Researcher: The target is DNA-(apurinic or apyrimidinic site) lyase.

Target sequence: MELARFVSLFRGRKTPIKSALLNQKLLSGVGNIYADESLFRALVRPRRRAASMTRDQLGRLYQAVQEVLKEAIALGGSSISDYVDSDGEEGFFQLQHRVYGREGEPCLVCKAPVKRVVIAGRSAHYCPKCQK

Starting nanobody, numbered sequentially along the chain: EVQLVESGGGLVQPGGSLRLSCAASGGTFSTSVFGWFRQAPGKEREFVAAIYVPLDVKAYADSVKGRFTISADNSKNTAYLQMNSLKPEDTAVYYCAKARPGRYADWGQGTLVTVSS

Modeller: All structures and effects here are computed by comparing predicted interfaces, and none is measured.

Researcher: The binder's Leu55, in CDR2, rests on target Met1 and Leu27, and its Val57 on target Gln66, Leu69 and Lys70. Would Leu55Tyr/Val57Ala be an upgrade for binding?

Modeller: No, a large predicted downgrade, with no reliable bound structure. Tyrosine may crowd a greasy patch, or alanine may leave a gap. The starting design remains the current lead.

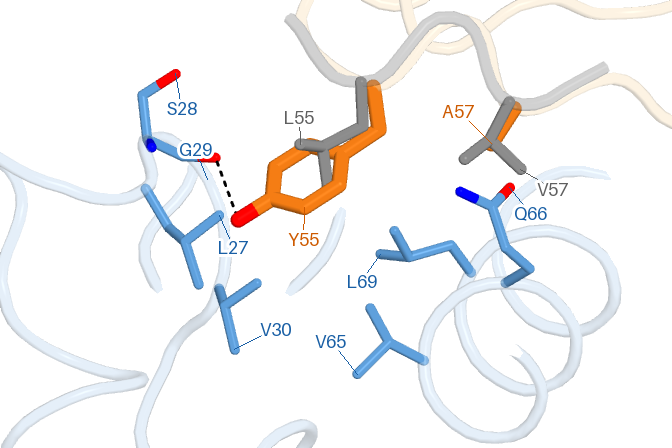
Leu55Tyr/Val57Ala near target Leu27, Gln66 and Leu69, with old side chains gray, new ones orange and target residues blue. Here and below, any dashes link polar atoms that lie close in one sampled model; the description keeps to bonds found in a majority of the models.

Researcher: Binder Ser32, in CDR1, has no stable contact, while Gly102, in CDR3, makes a backbone hydrogen bond with target Phe92. Does Ser32Tyr/Gly102Phe reduce affinity?

Modeller: No, predicted affinity increases, so this becomes the current lead. Tyr32 lies against target Ser28, while Phe102 only grazes target Tyr34, and binder Arg103 loses its salt bridge to target Asp82. The added aromatic surface may help, but neither substitution can take the credit alone.

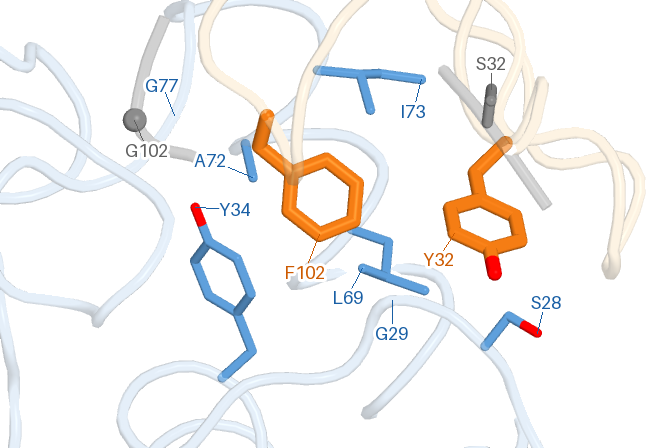
Ser32Tyr/Gly102Phe near target Ser28 and Tyr34, with the old binder laid onto the new pose.

Researcher: Binder Val57 now touches target Gln66 and Lys70. Does Val57Ile strengthen the hold?

Modeller: No, modelled binding gets weaker. Ile57 also reaches target Leu69, but binder Tyr32 leaves target Ser28. The extra methylene group may nudge the binder out of place, so valine stays.

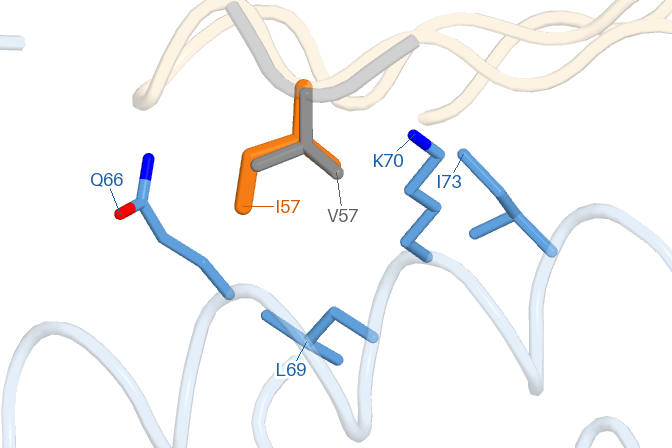
Val57Ile beside target Gln66, Leu69 and Lys70.

Researcher: In CDR3, Pro101 brushes target Gly29 and Tyr34, while Tyr104 rests on target Gly76 and hydrogen-bonds to the Ile73 backbone. Does Pro101Gly/Tyr104Phe raise, lower or preserve binding?

Modeller: The prediction is that it roughly preserves it. Gly101 has no lasting contact, and Phe104 still covers Gly76, which suggests the ring matters more than the hydroxyl. The current lead is unchanged.

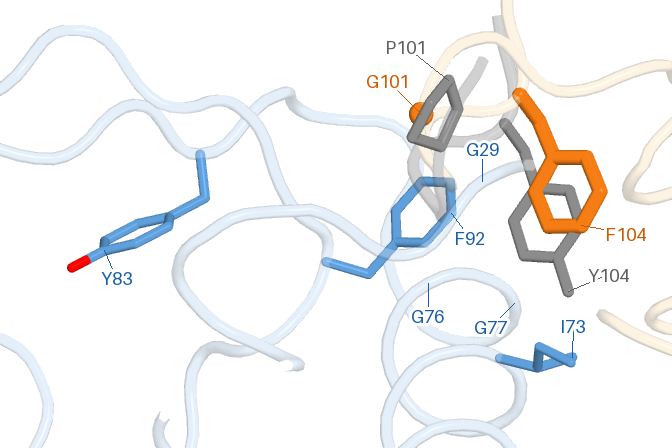
Pro101Gly/Tyr104Phe near target Gly29, Ile73 and Gly76.

Researcher: Ala50, in CDR2, sits against target Ile73. Does binding survive Ala50Gly intact?

Modeller: Yes, and it is predicted to improve. Gly50 hardly touches Ile73, but the binder's framework Phe47 now meets that residue, and Arg103 regains its salt bridge to target Asp82. Removing the methyl probably lets the surfaces settle together. The current lead now carries Tyr32, Gly50 and Phe102.

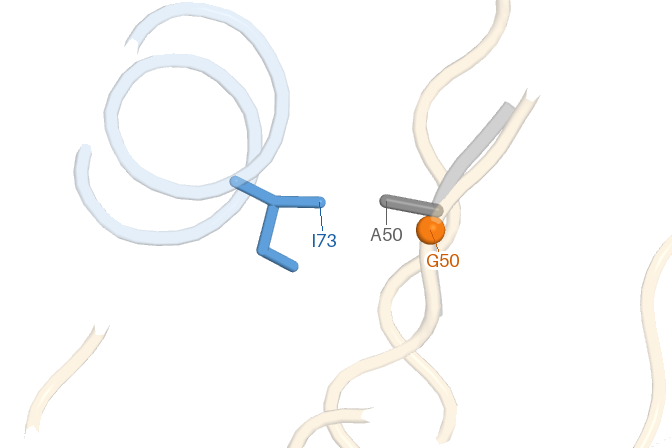
Ala50Gly next to target Ile73.

Researcher: Asp56, in CDR2, only skims target Met1. Would swapping in Asp56Leu be an upgrade?

Modeller: No, more of a wash in the predictions. Leucine skims Met1 too, so this position seems too peripheral for either charge or greasiness to matter much. Asp56 stays.

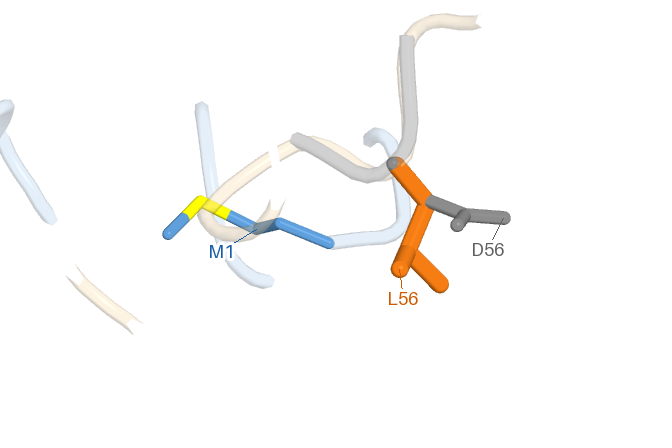
Asp56Leu near target Met1.

Researcher: Binder Leu55 touches target Met1 and Leu27. Arg103, in CDR3, lies on target Phe92 and forms salt bridges with Asp82 and Glu90. Does Leu55Phe/Arg103Ala reduce affinity?

Modeller: Yes, computed affinity decreases, and the current lead stands. Phe55 nestles among target Phe6, Leu27, Val30, Val65 and Leu69, but Ala103 cannot pair with the acids, and binder Phe102 comes away from target Tyr34, Leu69 and Ile73. Those CDR3 losses may outweigh the new packing.

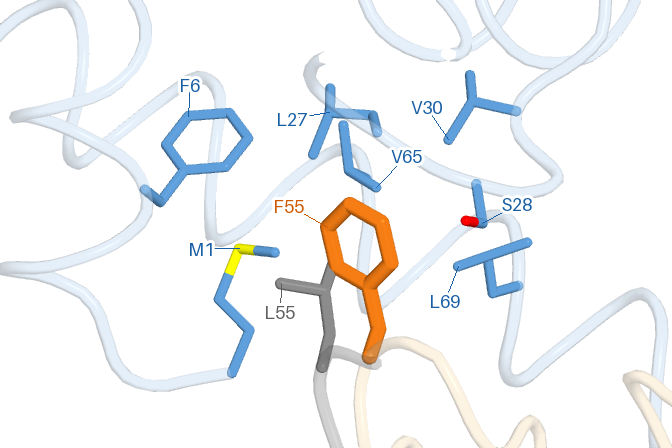
Leu55Phe among target Phe6, Leu27, Val30, Val65 and Leu69.

Researcher: Binder Tyr32 rests on target Ser28, and Ile51 in CDR2 grazes target Ile73. Phe102 in the current lead sits among target Tyr34, Leu69, Ala72, Ile73 and Phe92. Does Tyr32Met/Ile51Val/Phe102Tyr strengthen the hold?

Modeller: No, predicted binding gets weaker, and none is kept. Met32 loses Ser28, Val51 still grazes Ile73, and Tyr102 moves over to target Glu90 and Gly91. A hydroxyl may be unwelcome in that largely hydrophobic pocket, though the loss at position 32 could also contribute.

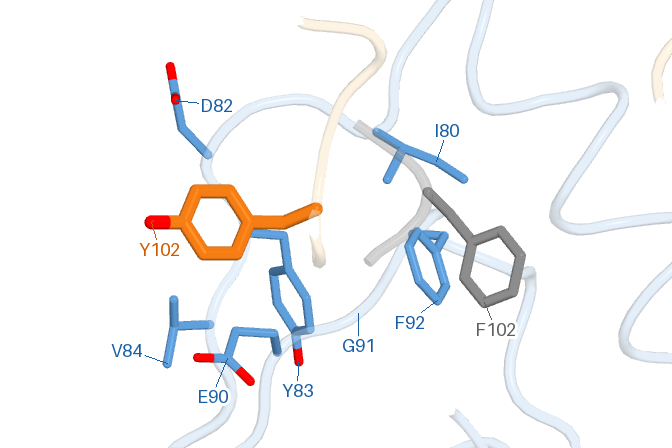
Phe102Tyr near target Glu90, Gly91 and Phe92, with the old binder laid onto the new pose.

Researcher: Binder Val57 contacts target Gln66, Leu69 and Lys70, Pro101 brushes target Tyr34 and Glu90, and Tyr104 meets target Ile73 and Gly76. What does Val57Gln/Pro101Lys/Tyr104His do to binding?

Modeller: It lowers it sharply in the model, leaving no dependable pose, so the mutant is dropped. Each substitution adds polarity, plausibly a poor match for the target helix under positions 57 and 104.

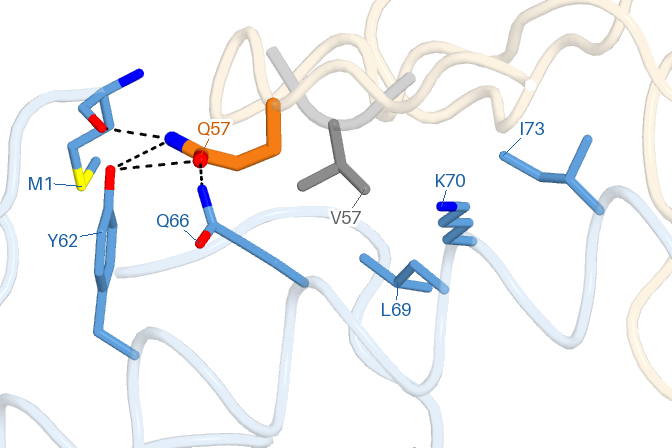
Val57Gln near target Gln66, Leu69 and Lys70.

Researcher: Take binder Tyr32 on target Ser28 again, and Ile51 at the edge of target Ile73. Does binding survive Tyr32Arg/Ile51Phe intact?

Modeller: No, it is expected to weaken, so the current lead holds. Arg32 finds no steady partner, Phe51 hardly touches Ile73, and binder Phe102 slips off target Leu69 and Ile73. Like methionine, arginine may be a poor stand-in for a flat ring, although position 51 changes in both mutants.

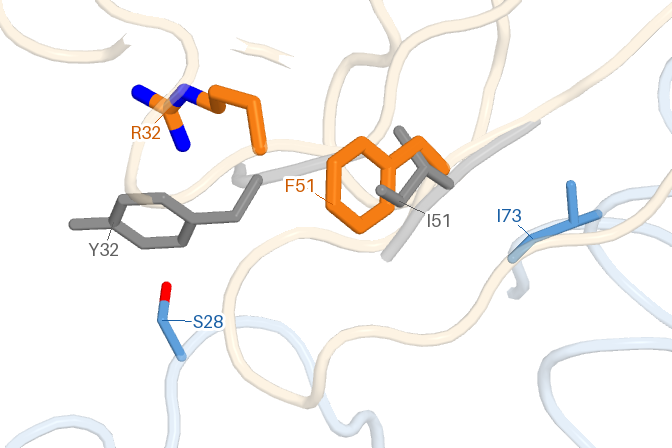
Tyr32Arg/Ile51Phe near target Ser28 and Ile73.

Researcher: Tyr52, in CDR2, hydrogen-bonds to the backbone of target Ser28 and leans on Leu69. Binder Tyr104 bonds to target Ile73 and covers Gly76. Would Tyr52Lys/Tyr104Lys be an upgrade?

Modeller: No, a severe predicted downgrade, and it is set aside. No convincing complex forms, perhaps because flexible, charged chains replace rings that lie on uncharged surfaces.

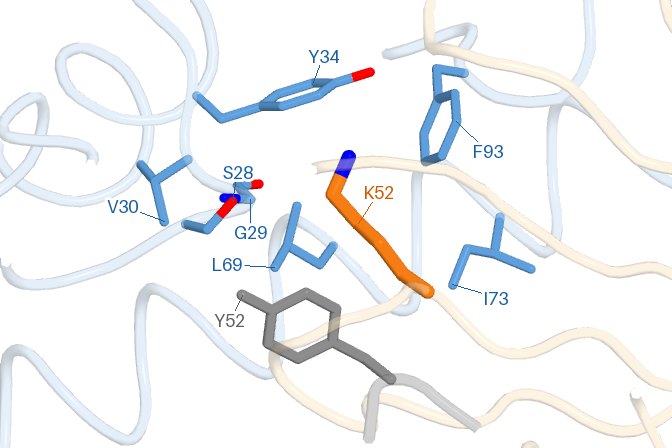
Tyr52Lys near target Ser28, Gly29 and Leu69.

Researcher: Binder Val57 and Tyr104 touch the target helix, around Leu69 and Gly76 respectively, and Pro101 skims target Tyr34 and Glu90. Does Val57Ile/Pro101Val/Tyr104Lys reduce affinity?

Modeller: Yes, predicted affinity falls steeply, with no trustworthy pose, and nothing carries forward. Val57Ile alone was less damaging on the previous lead, so the other substitutions probably add harm. Lys104 is a suspect, since it appears in both mutants just discussed.

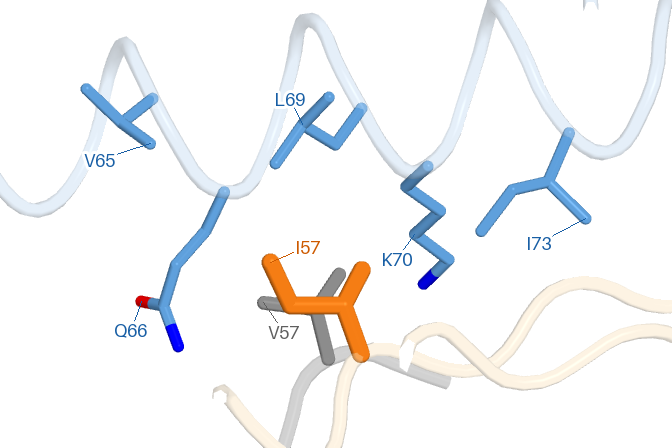
Val57Ile near target Gln66, Leu69, Lys70 and Ile73.

Researcher: With binder Tyr52 on target Ser28 and Leu69, and Tyr104 on target Ile73 and Gly76, does Tyr52Ile/Tyr104Glu strengthen the hold?

Modeller: No, modelled binding gets far weaker and the pose is uncertain, so both tyrosines stay. Isoleucine cannot supply the side-chain hydrogen bond, and glutamate seems no better than lysine at 104, though their effects cannot be separated.

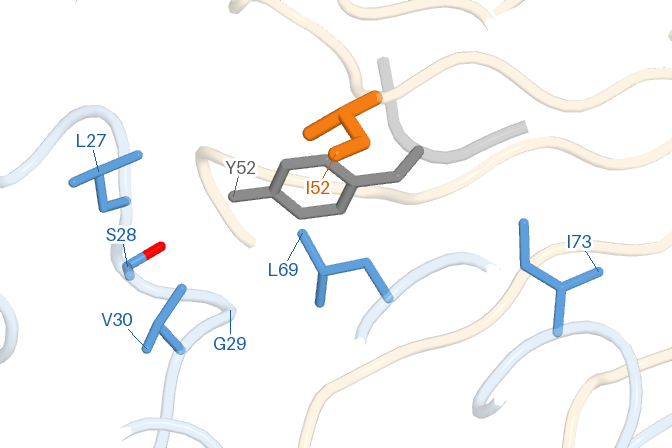
Tyr52Ile near target Ser28, Leu69 and Ile73.

Researcher: Pro54, in CDR2, lightly touches target Met1, Leu27 and Ser28, and binder Phe102 fills the pocket between target Tyr34, Ile73 and Phe92. Does Pro54Leu/Phe102Gly raise, lower or preserve binding?

Modeller: It lowers predicted binding and is not kept. Leu54 rests on Ser28, which binder Tyr32 leaves. Gly102 recovers its backbone hydrogen bond with Phe92, but that probably cannot repay the emptied pocket.

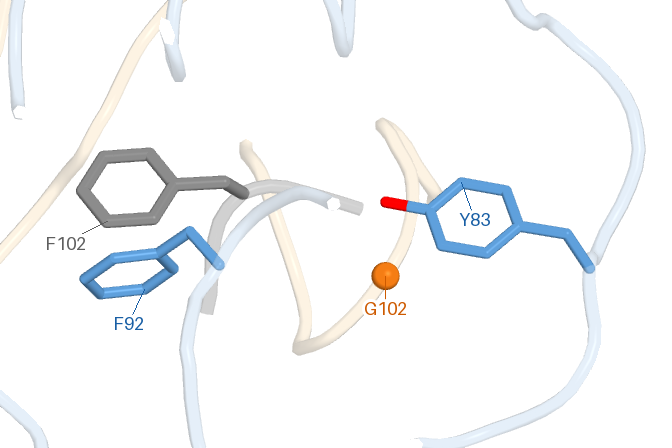
Phe102Gly near target Tyr83 and Phe92, with the old binder laid onto the new pose.

Researcher: Binder Tyr52 bonds to target Ser28 and touches Leu69, while Ala59, in CDR2, sits against target Lys70, Ile73 and Ala74. Does binding survive Tyr52Leu/Ala59Ile intact?

Modeller: No, it weakens greatly in the prediction, leaving the current lead in place. Leu52 touches Leu69 and Ile73 but loses Ser28, and Ile59 keeps only Ile73. Hydrophobic bulk alone may not replace the tyrosine, and isoleucine may be too large so close to the helix.

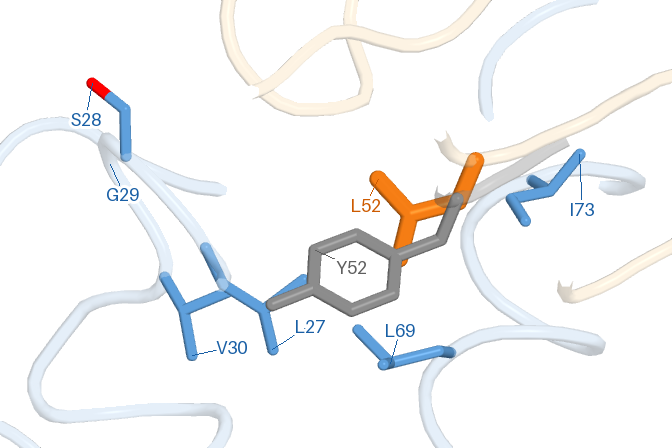
Tyr52Leu near target Ser28, Leu69 and Ile73.

Researcher: Binder Leu55 lies on target Met1 and Leu27, and Arg103 pairs with target Asp82 and Glu90. Would Leu55Phe/Arg103Glu be an upgrade?

Modeller: No, a computed downgrade, so it is dropped. Phe55 again spreads over the hydrophobic patch, while Glu103 loses the salt bridges and rests on target Tyr83. An acid is probably a poor fit near those acids, but both Phe55 mutants lack the arginine, so the ring's own effect is unknown.

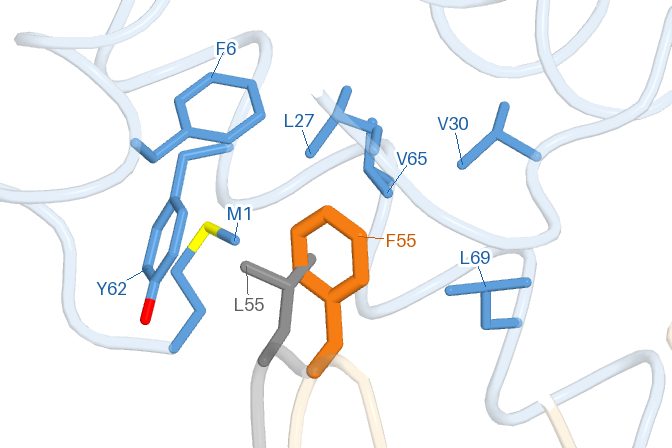
Leu55Phe among target Met1, Phe6, Leu27, Val65 and Leu69.

Researcher: Val53, in CDR2, has no stable contact. Binder Ala59 touches target Lys70, Ile73 and Ala74, and Pro101 brushes target Tyr34 and Glu90. Does Val53Thr/Ala59Ser/Pro101Gly reduce affinity?

Modeller: No, predicted affinity increases, and all three join the current lead. Ser59 hydrogen-bonds to the Lys70 backbone, and binder Tyr52 and Val57 reach Ile73. A small polar group may suit that close approach, but Thr53 and Gly101, despite making no steady contact, could help by reshaping their loops.

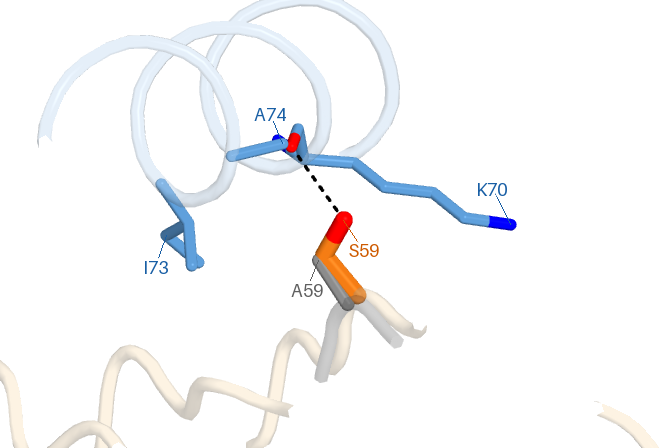
Ala59Ser beside target Lys70, Ile73 and Ala74.

Researcher: Phe29, in CDR1, makes no lasting contact. Binder Tyr104 bonds to the backbone of target Ile73 and covers Gly76 and Gly77. Does Phe29Ser/Tyr104Phe strengthen the hold?

Modeller: Yes, it strengthens modelled binding and becomes the current lead. Phe104 still covers both glycines, whose lack of side chains presumably lets a ring lie close. Ser29 stays clear of the target, and binder Leu55 gains target Val65. The contacts do not really explain the gain, particularly as an earlier mutant with Phe104 changed little.

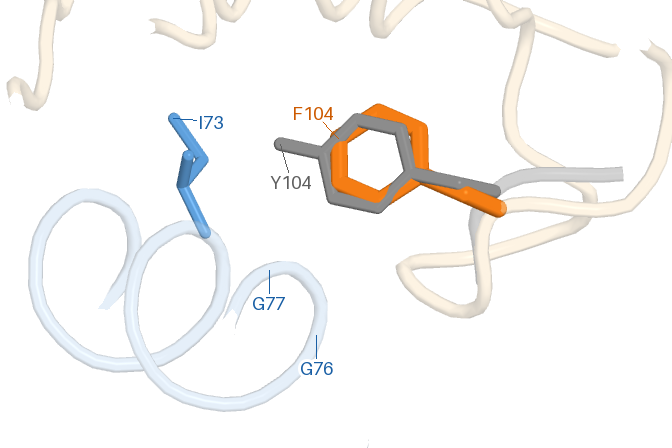
Phe29Ser/Tyr104Phe, showing binder position 104 against target Ile73, Gly76 and Gly77.

Researcher: Which design is best overall?

Modeller: That last mutant, Phe29Ser/Ser32Tyr/Ala50Gly/Val53Thr/Ala59Ser/Pro101Gly/Gly102Phe/Tyr104Phe. It is predicted to bind far better than the starting design, with a confidently modelled interface.

Final sequence: EVQLVESGGGLVQPGGSLRLSCAASGGTSSTYVFGWFRQAPGKEREFVAGIYTPLDVKSYADSVKGRFTISADNSKNTAYLQMNSLKPEDTAVYYCAKARGFRFADWGQGTLVTVSS

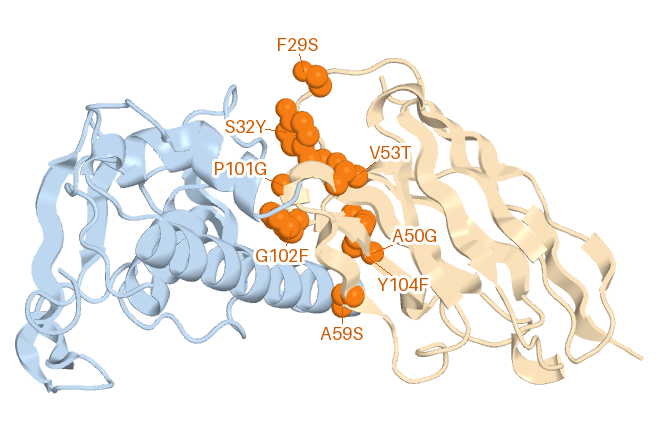
The whole final complex, with the target pale blue, the binder pale orange and side chains that differ from the start as orange spheres.

Researcher: What does this target want from a binder?

Modeller: The predictions favor aromatic rings along the target helix and neighboring loops. That means binder Phe102 in the pocket of target Tyr34, Leu69, Ala72, Ile73 and Phe92, phenylalanine or tyrosine at 104 over target Gly76 and Gly77, and Tyr32 and Tyr52 at target Ser28, with Tyr52 bonding to its backbone. Framework Phe37 and Phe47 also cover target Gly77.

Near target Ile73 they favor small residues, glycine at binder position 50 and serine or alanine at 59. They also favor Val57 against target Gln66 and Lys70, Leu55 on the hydrophobic patch at target Leu27, and a positive Arg103 facing target Asp82.

They argue against enlarging Val57, replacing Tyr32, Tyr52 or Arg103, putting a charge or histidine at 104, and giving Phe102 a hydroxyl or removing its ring. Except for Val57Ile, those warnings come from combined substitutions, so the role of each position remains an inference.